Interviewer: Which surface does this nanobody cover on Rv2669, an uncharacterized N-acetyltransferase from Mycobacterium tuberculosis?

The target is: MTDADELAAVAARTFPLACPPAVAPEHIASFVDANLSSARFAEYLTDPRRAILTARHDGRIVGYAMLIRGDDRDVELSKLYLLPGYHGTGAAAALMHKVLATAADWGALRVWLGVNQKNQRAQRFYAKTGFKINGTRTFRLGAHHENDYVMVRELV

The starting binder, numbered sequentially, is: QVQLQESGGGLVQAGGSLRLSCAASAAITDDVYVGWYRQAPGKERAAAAAAYGRDYTYAADSVKGRFTISRDNAKNTVYLQMNSLKPEDTAVYYCAALSFSSGPKVYWGQGTQVTVSS

Backbone model:
């Protein structure tokens, strides 16, 4: 099993659980098929503007994060997911450490992310790792609009 | 091909309880996302509760603490226990399964009506 295959399997298990209730399962299925397939992860792994960082347990990928280089030395933390059995194990903190180290190696001034306004557990985690709310945005998934906070961590 | 059939709907007074069942024609494994969706008159269909694997469950804010999803994989059945029912819980309730084993596929039941009278 390649890393792209393992990542796609983890993404299929984690993405639906992060979706808002109003999102139809067909939209979830379409999004996974179009964006989170093994073929798409193979592309992400080779994209010079992206980095994928993994959390592993017993040699298996149990979580991942994806960074995207932006303009003006901004870096987007576009994904951070763990399989449900690995929340609260320190794996999220270890993964965030890798994220911040990679962004620093890229010379980033800041890392930013969007998080659903209703997802207080994720917000507390990001705050503990140095992110602060800096704005809001609307995120579209299928026909639905979700409200996110934009959270930012300054690196310098 | 998986077929899903709901049962257990009906008329109940506010404050009452119902248990919905969703029987699947094929095995529901731990790697299948299962959910109960509901559609009230004039509203969009939305998730009420969902489960993935053995240990993870979700309930929408509007039903949290009142609705519990469970599954019995040996019987290929998913349940929705609905307690402290309110008139706003009146809807058609649908069982859905989302499988990724042969690419993403969604299966729906035909729905069962739940009516909560005041």
């Amino acid at each position: 099993m390649t890393d792209a295959d393992e990542l796609a399997a983890v993404a299929a298990r984690t993405f639906p659980l992060a979706c808002p209730p109003a999102v139809a399962p067909e939209h979830i299925a379409s999004f996974v098929d179009a964006n989170l397939s093994s073929a798409r992860f193979a592309e992400y792994l080779t994209d010079p503007r992206r980095a994928i960082l993994t959390a592993r347990h017993d040699g298996r990928i149990v979580g991942y994060a994806m960074l995207i280089r932006g303009d003006d030395r901004d870096v987007e933390l576009s994904k951070l997911y763990l399989l449900p059995g690995y929340h609260g194990t320190g794996a999220a903190a270890a993964l965030m450490h890798k994220v911040l180290a990679t962004a620093a190696d890229w010379g980033a001034l800041r890392v930013w992310l969007g998080v659903n306004q209703k997802n207080q557990r994720a917000q507390r985690f990001y705050a503990k790792t140095g992110f602060k709310i800096n704005g809001t945005r609307t995120f579209r998934l299928g026909a639905h609009h979700e409200n996110d906070y934009v959270m930012v961590r300054e690196l310098v | 091909q998986v077929q899903l059939q709901e049962s257990g709907g009906g008329l109940v007074q506010a404050g009452g309880s119902l248990r919905l069942s969703c029987a699947a024609s094929a095995a529901i494994t731990d790697d299948v996302y299962v959910g109960w969706y509901r559609q009230a008159p004039g509203k969009e269909r939305a998730a009420a509760a969902a489960a993935y694997g053995r240990d993870y469950t979700y309930a929408a804010d509007s039903v949290k603490g009142r609705f519990t999803i469970s599954r019995d994989n040996a019987k290929n059945t998913v349940y929705l226990q609905m307690n402290s029912l309110k008139p706003e819980d009146t809807a058609v309730y649908y069982c859905a399964a989302l499988s990724f084993s042969s690419g993403p596929k969604v299966y729906w039941g035909q729905g069962t009506q739940v009516t909560v009278s005041s």

Designer: It covers a largely helical patch, including the target's Ala12, Arg13, Pro16 and Leu17, a loop carrying Pro21, and a stretch from Pro25 to Asp33. All structures and binding effects here are computed, not measured. Each variant is made from, and compared with, the best design so far, called the reference.

Interviewer: How would you describe the impact of phenylalanine in place of the binder's Tyr56, with tryptophan in place of Pro104?

Designer: Strongly negative, the prediction says. In the reference, Tyr56 in CDR2 rests against the target's Leu17 and Pro84, and Pro104 in CDR3 against its Ala29 and Asp33. The variant has no reliable pose. Tryptophan may be too bulky, but the mutations can't be judged separately.

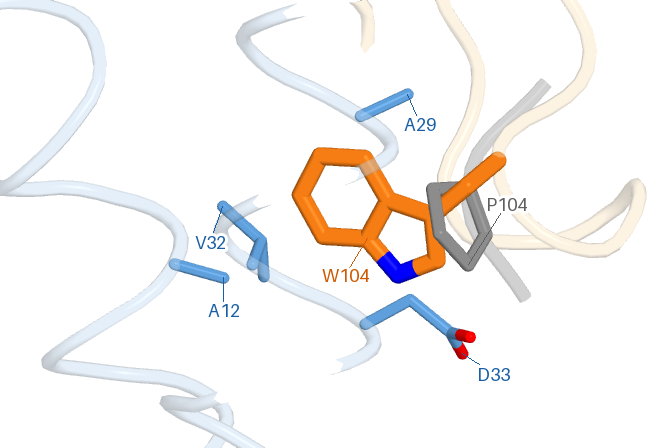
Tryptophan in place of Pro104 near Ala29, Val32 and Asp33, with the old side chain gray, the new one orange and target residues blue. These views use one predicted model apiece and draw its polar contacts as dashes; a bond that most other predictions lack is treated as absent in the text.

Interviewer: Would ordering methionine in place of Phe100, with serine in place of Pro104, give me a better binder?

Designer: No, a far worse one is expected. Phe100 in CDR3 covers the target's nonpolar Ala12, Pro16 and Val32, and the variant finds no convincing placement. Both new residues are more flexible, so either could loosen the loop.

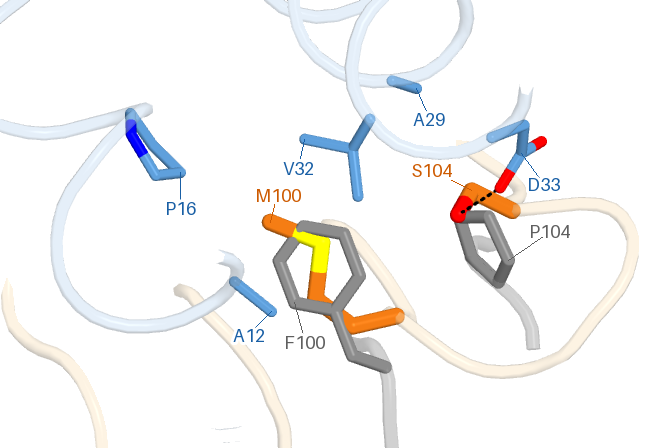
Methionine in place of Phe100 and serine in place of Pro104, with the target's Ala12, Pro16, Ala29, Val32 and Asp33.

Interviewer: Does aspartate in place of Tyr58 compromise binding?

Designer: No, it roughly matches the reference in the prediction. This CDR2 tyrosine lies against the target's Pro21, while aspartate makes no lasting contact, suggesting the ring contributes little. The reference keeps tyrosine.

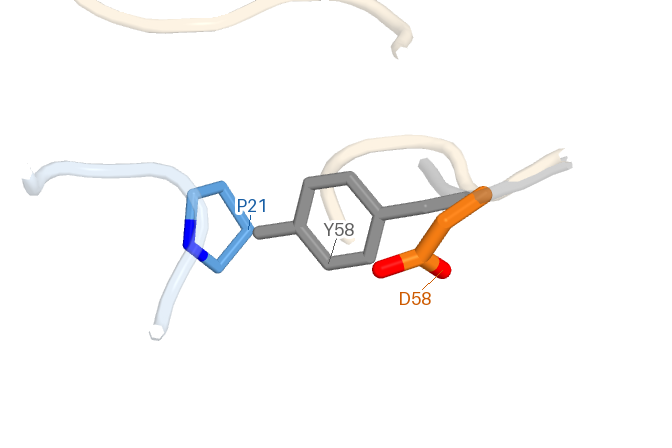
Aspartate in place of Tyr58, near the target's Pro21.

Interviewer: Consider glutamine in place of Tyr56, with phenylalanine in place of Pro104. Does that raise, lower or preserve binding?

Designer: It sharply lowers predicted binding, leaving no dependable pose. Glutamine may cover the target's Leu17 poorly, or phenylalanine may crowd its Ala29. Either could be responsible.

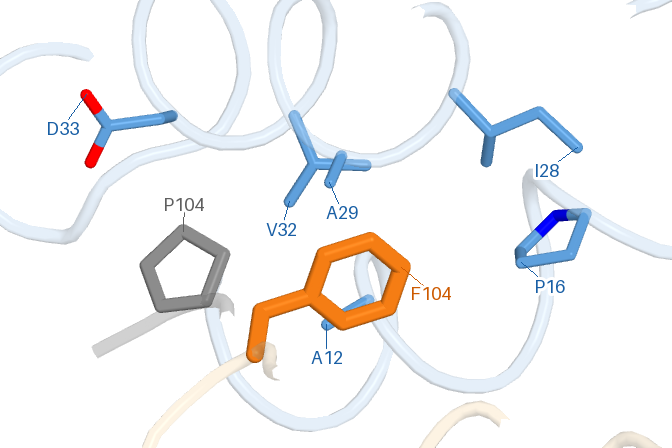
Phenylalanine in place of Pro104, with target residues including Ala29, Val32 and Asp33.

Interviewer: What is the impact of isoleucine in place of Tyr52, with histidine in place of Val106?

Designer: Very negative, as modelled. Tyr52 in CDR2 hydrogen-bonds to the target's Arg13 and lies against it and Leu17, while Val106 in CDR3 meets its Pro25 and Glu26. Isoleucine can't make that bond, and histidine is larger and more polar than valine. With the pose uncertain, I can't divide the blame.

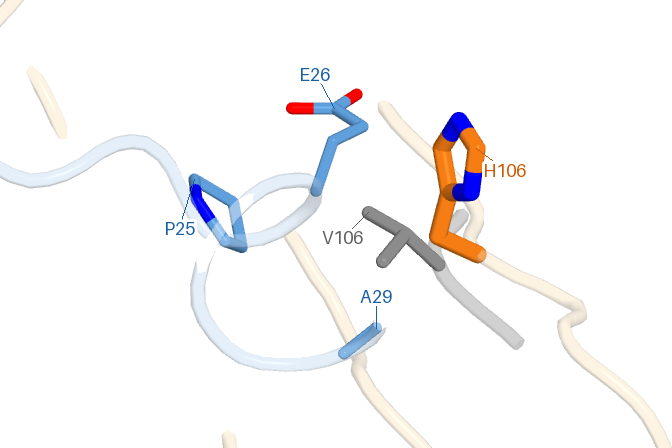
Histidine in place of Val106 near the target's Pro25, Glu26 and Ala29, with the variant laid onto the earlier design's pose.

Interviewer: Would leucine in place of Tyr56 give me a better binder?

Designer: No, a worse one is predicted. Leucine only grazes the target's Leu17 and loses its Pro84. Being hydrophobic seems insufficient here without the ring's reach.

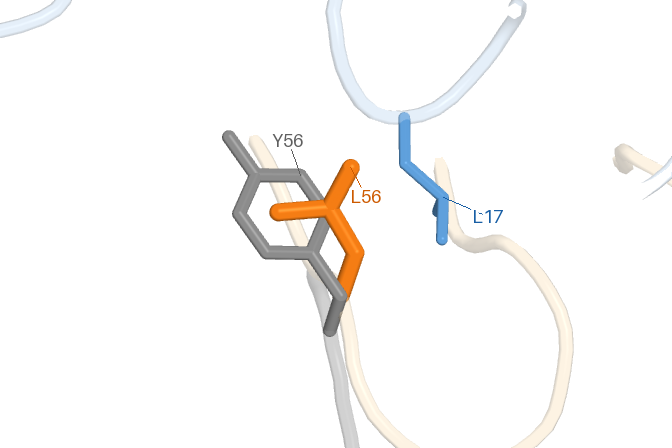
Leucine in place of Tyr56 near the target's Leu17, with the old binder laid onto the new pose.

Interviewer: Does glycine in place of Leu98 compromise binding?

Designer: Yes, severely, by the prediction. This CDR3 leucine nestles against the target's Ile28 and Ala29, and without it no trustworthy pose emerges. Glycine probably leaves a hydrophobic gap and may slacken the loop.

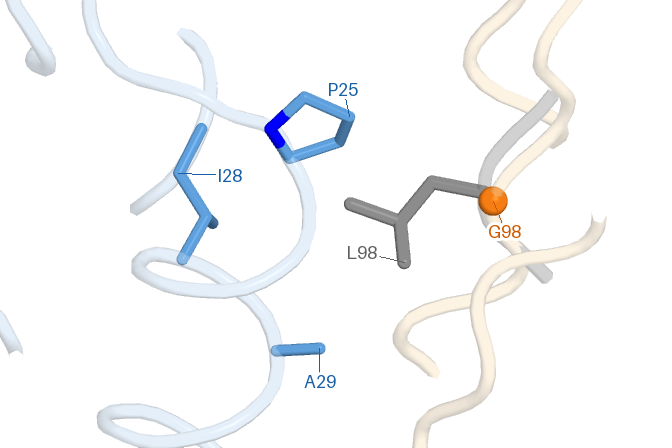
Glycine in place of Leu98, with the target's Pro25, Ile28 and Ala29.

Interviewer: Consider proline in place of Val106. Which way does binding move?

Designer: Steeply down, in the model. Valine's fit against the target's Pro25 and Glu26 gives way to an uncertain placement. Proline restricts the backbone and removes its amide hydrogen, which may distort this end of CDR3.

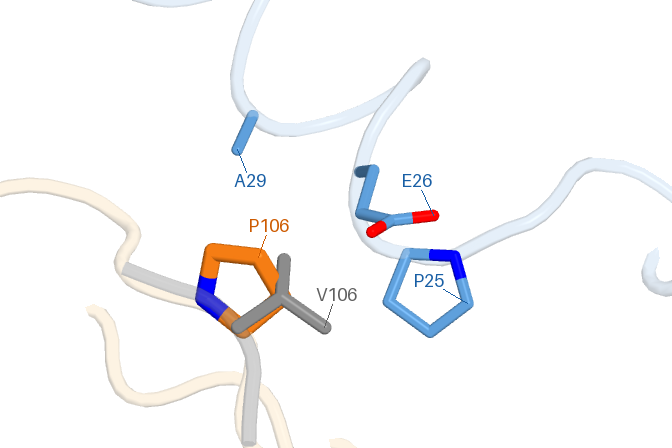
Proline in place of Val106, with the target's Pro25, Glu26 and Ala29.

Interviewer: How would you describe the impact of proline in place of Arg54?

Designer: Positive, according to the prediction. This CDR2 arginine has no persistent target contact, and proline just brushes the target's Arg13. Meanwhile, the binder's Tyr52 switches its hydrogen bond from Arg13 to the backbone of the target's Ala12. Proline may steady the loop, or it may help to remove a positive charge near Arg13. This variant becomes the reference.

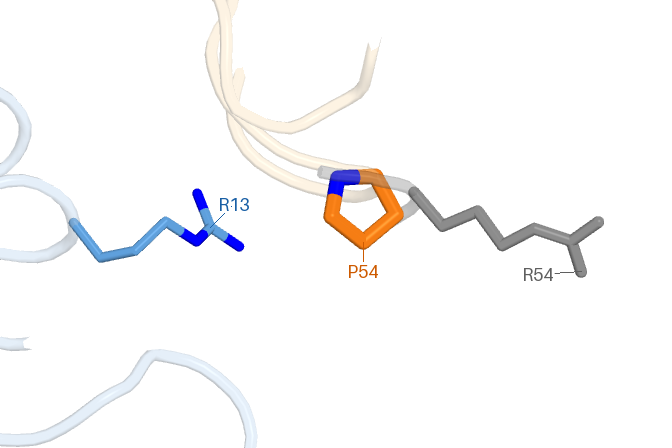
Proline in place of Arg54, near the target's Arg13.

Interviewer: Would ordering methionine in place of Tyr52, with proline in place of Gly53, get me a better binder?

Designer: No, the expectation is a worse one. Methionine retains the target's Pro16 and Leu17 but loses Arg13 and the bond to Ala12. Proline also gives up glycine's faint touch on Arg13. The missing bond is a plausible cause, though proline could also strain CDR2.

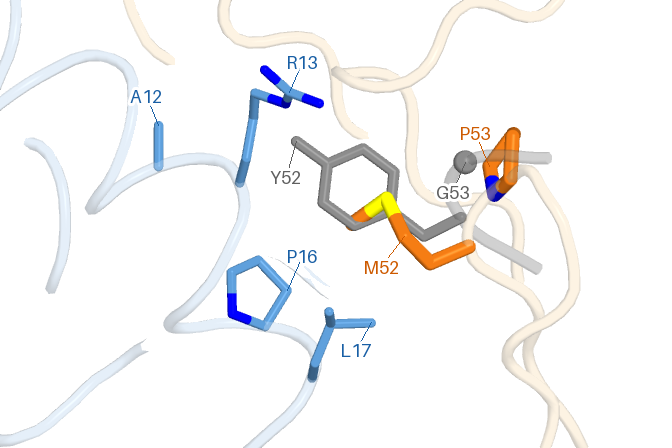
Methionine in place of Tyr52 and proline in place of Gly53, with the target's Ala12, Arg13, Pro16 and Leu17.

Interviewer: Does aspartate in place of Tyr52 compromise binding?

Designer: Yes, the predicted loss is large. Aspartate forms a salt bridge with the target's Arg13 but abandons Ala12, Pro16 and Leu17. Elsewhere, the binder's Tyr58, Leu98 and Phe100 lose the target's Pro21, Ile28 and Pro16, respectively. The charge pair apparently can't replace a ring that helps seat the whole interface.

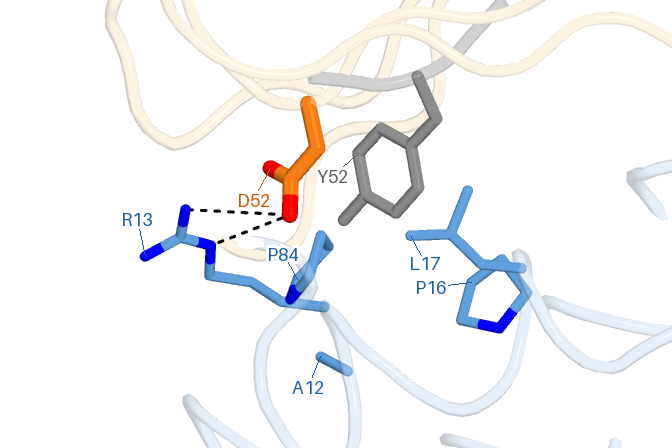
Aspartate in place of Tyr52, with target residues including Ala12, Arg13, Pro16 and Leu17.

Interviewer: Consider tryptophan in place of Tyr33. Does it raise, lower or preserve binding?

Designer: It greatly lowers computed binding. In the reference, this CDR1 tyrosine sits on the target's Pro16. Tryptophan reaches Leu17 too, but the binder's Tyr52 loses its bond to the target's Ala12. The larger ring may nudge that neighbour out of position.

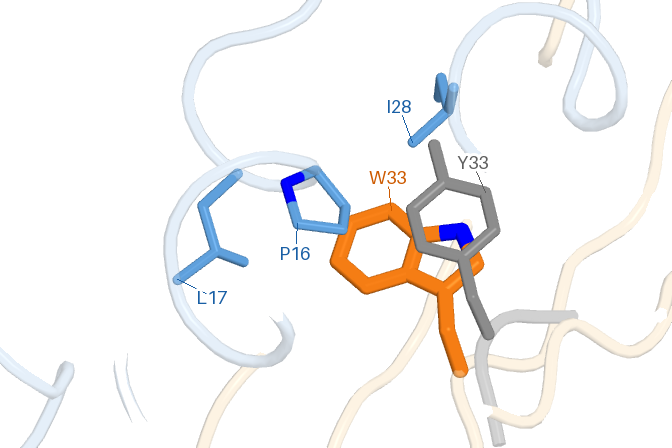
Tryptophan in place of Tyr33, with the target's Pro16, Leu17 and Ile28.

Interviewer: What is the impact of glycine in place of Tyr33, with asparagine in place of Gly53?

Designer: Heavily negative in the prediction, with no credible pose. Glycine removes the ring covering the target's Pro16, and asparagine adds bulk near its Arg13. Either might unseat the binder.

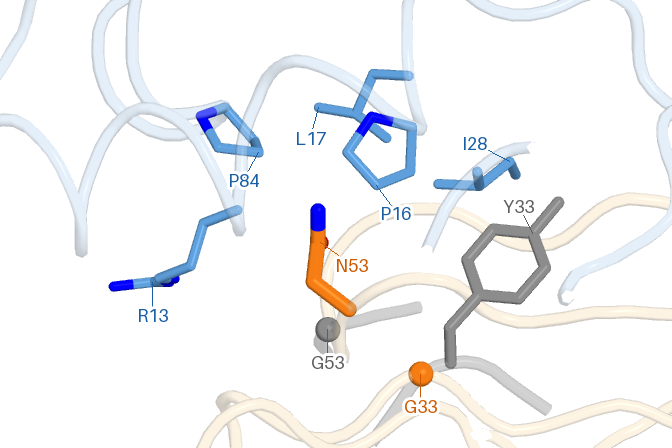
Glycine in place of Tyr33 and asparagine in place of Gly53, with target residues including Arg13, Pro16 and Leu17.

Interviewer: Would arginine in place of Tyr58, with glycine in place of Ser102, give me a better binder?

Designer: Yes, a better one is predicted. Arginine lies against the target's Pro21 as tyrosine does, while position 102 in CDR3 makes no stable contact before or after. The contacts don't explain the gain, and neither mutation can claim it alone. Both enter the reference.

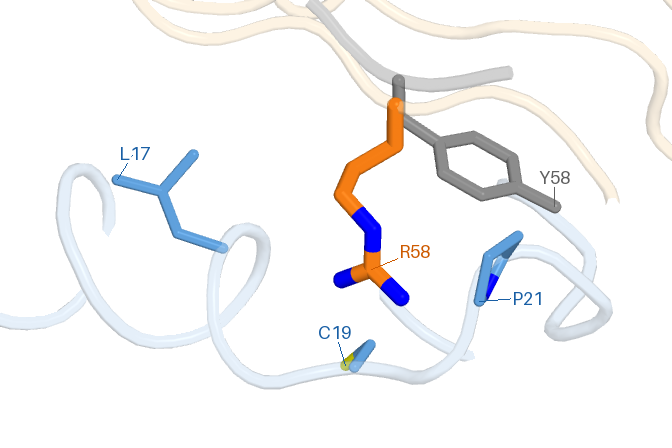
Arginine in place of Tyr58, with the target's Leu17, Cys19 and Pro21.

Interviewer: Does alanine in place of Thr57, with threonine in place of Ser99, compromise binding?

Designer: No, it's a predicted improvement, and both carry forward. Neither position, in CDR2 and CDR3 respectively, holds a target contact with either residue. An effect on loop shape is possible, but the contacts offer no explanation.

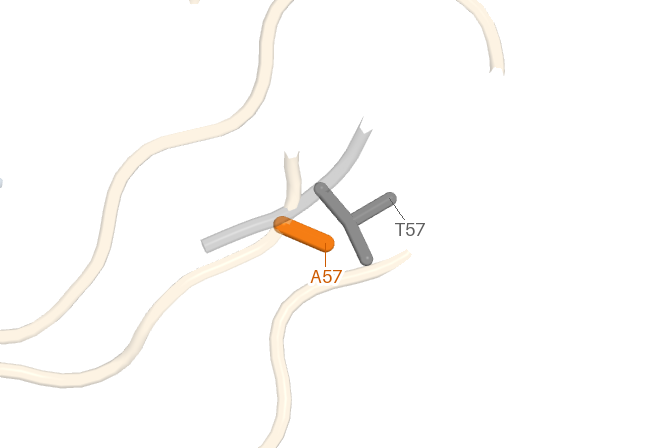
Alanine in place of Thr57, with no target residue close enough to be drawn.

Interviewer: Which design comes out best overall?

Designer: The one combining Pro54, Ala57, Arg58, Thr99 and Gly102. It is predicted to bind far better than the start, with a confidently modelled interface.

Its sequence is: QVQLQESGGGLVQAGGSLRLSCAASAAITDDVYVGWYRQAPGKERAAAAAAYGPDYARAADSVKGRFTISRDNAKNTVYLQMNSLKPEDTAVYYCAALTFSGGPKVYWGQGTQVTVSS

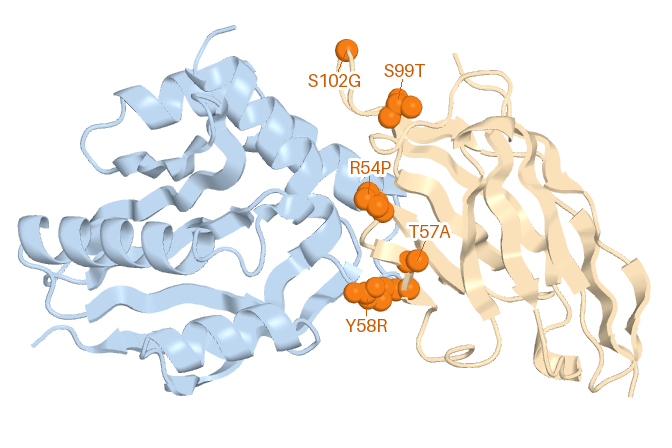
The final complex, with the target pale blue, the binder pale orange and side chains that differ from the start as orange spheres.

Interviewer: What does this target want from a binder?

Designer: The predictions favor shape-matched, mostly nonpolar contacts. The binder's Tyr52 covers the target's Arg13, Pro16 and Leu17 and bonds to the Ala12 backbone. Tyr33 meets Pro16 and Ile28, while Tyr56 rests on Leu17 and, in the final model, bonds to the Cys19 backbone. Tyrosine is the favored choice at all three.

In CDR3, they favor hydrophobic Leu98 against the target's Ile28 and Ala29, and compact Val106 against Pro25 and Glu26. The binder's Phe100 and Pro104 also look worth keeping, though they change only in paired mutations. Untested framework contacts complete the interface, including the binder's Trp108 hydrogen-bonding to the target's Glu26 and its Asp61 pairing with the target's Lys118.

The models argue against enlarging the binder's Tyr33, trading Tyr52 for a salt bridge, shortening Tyr56, stripping Leu98 or putting proline at 106. They favor changes at the margins, such as proline at 54 and the paired mutations at 58 and 102 and at 57 and 99, with the central side chains left intact.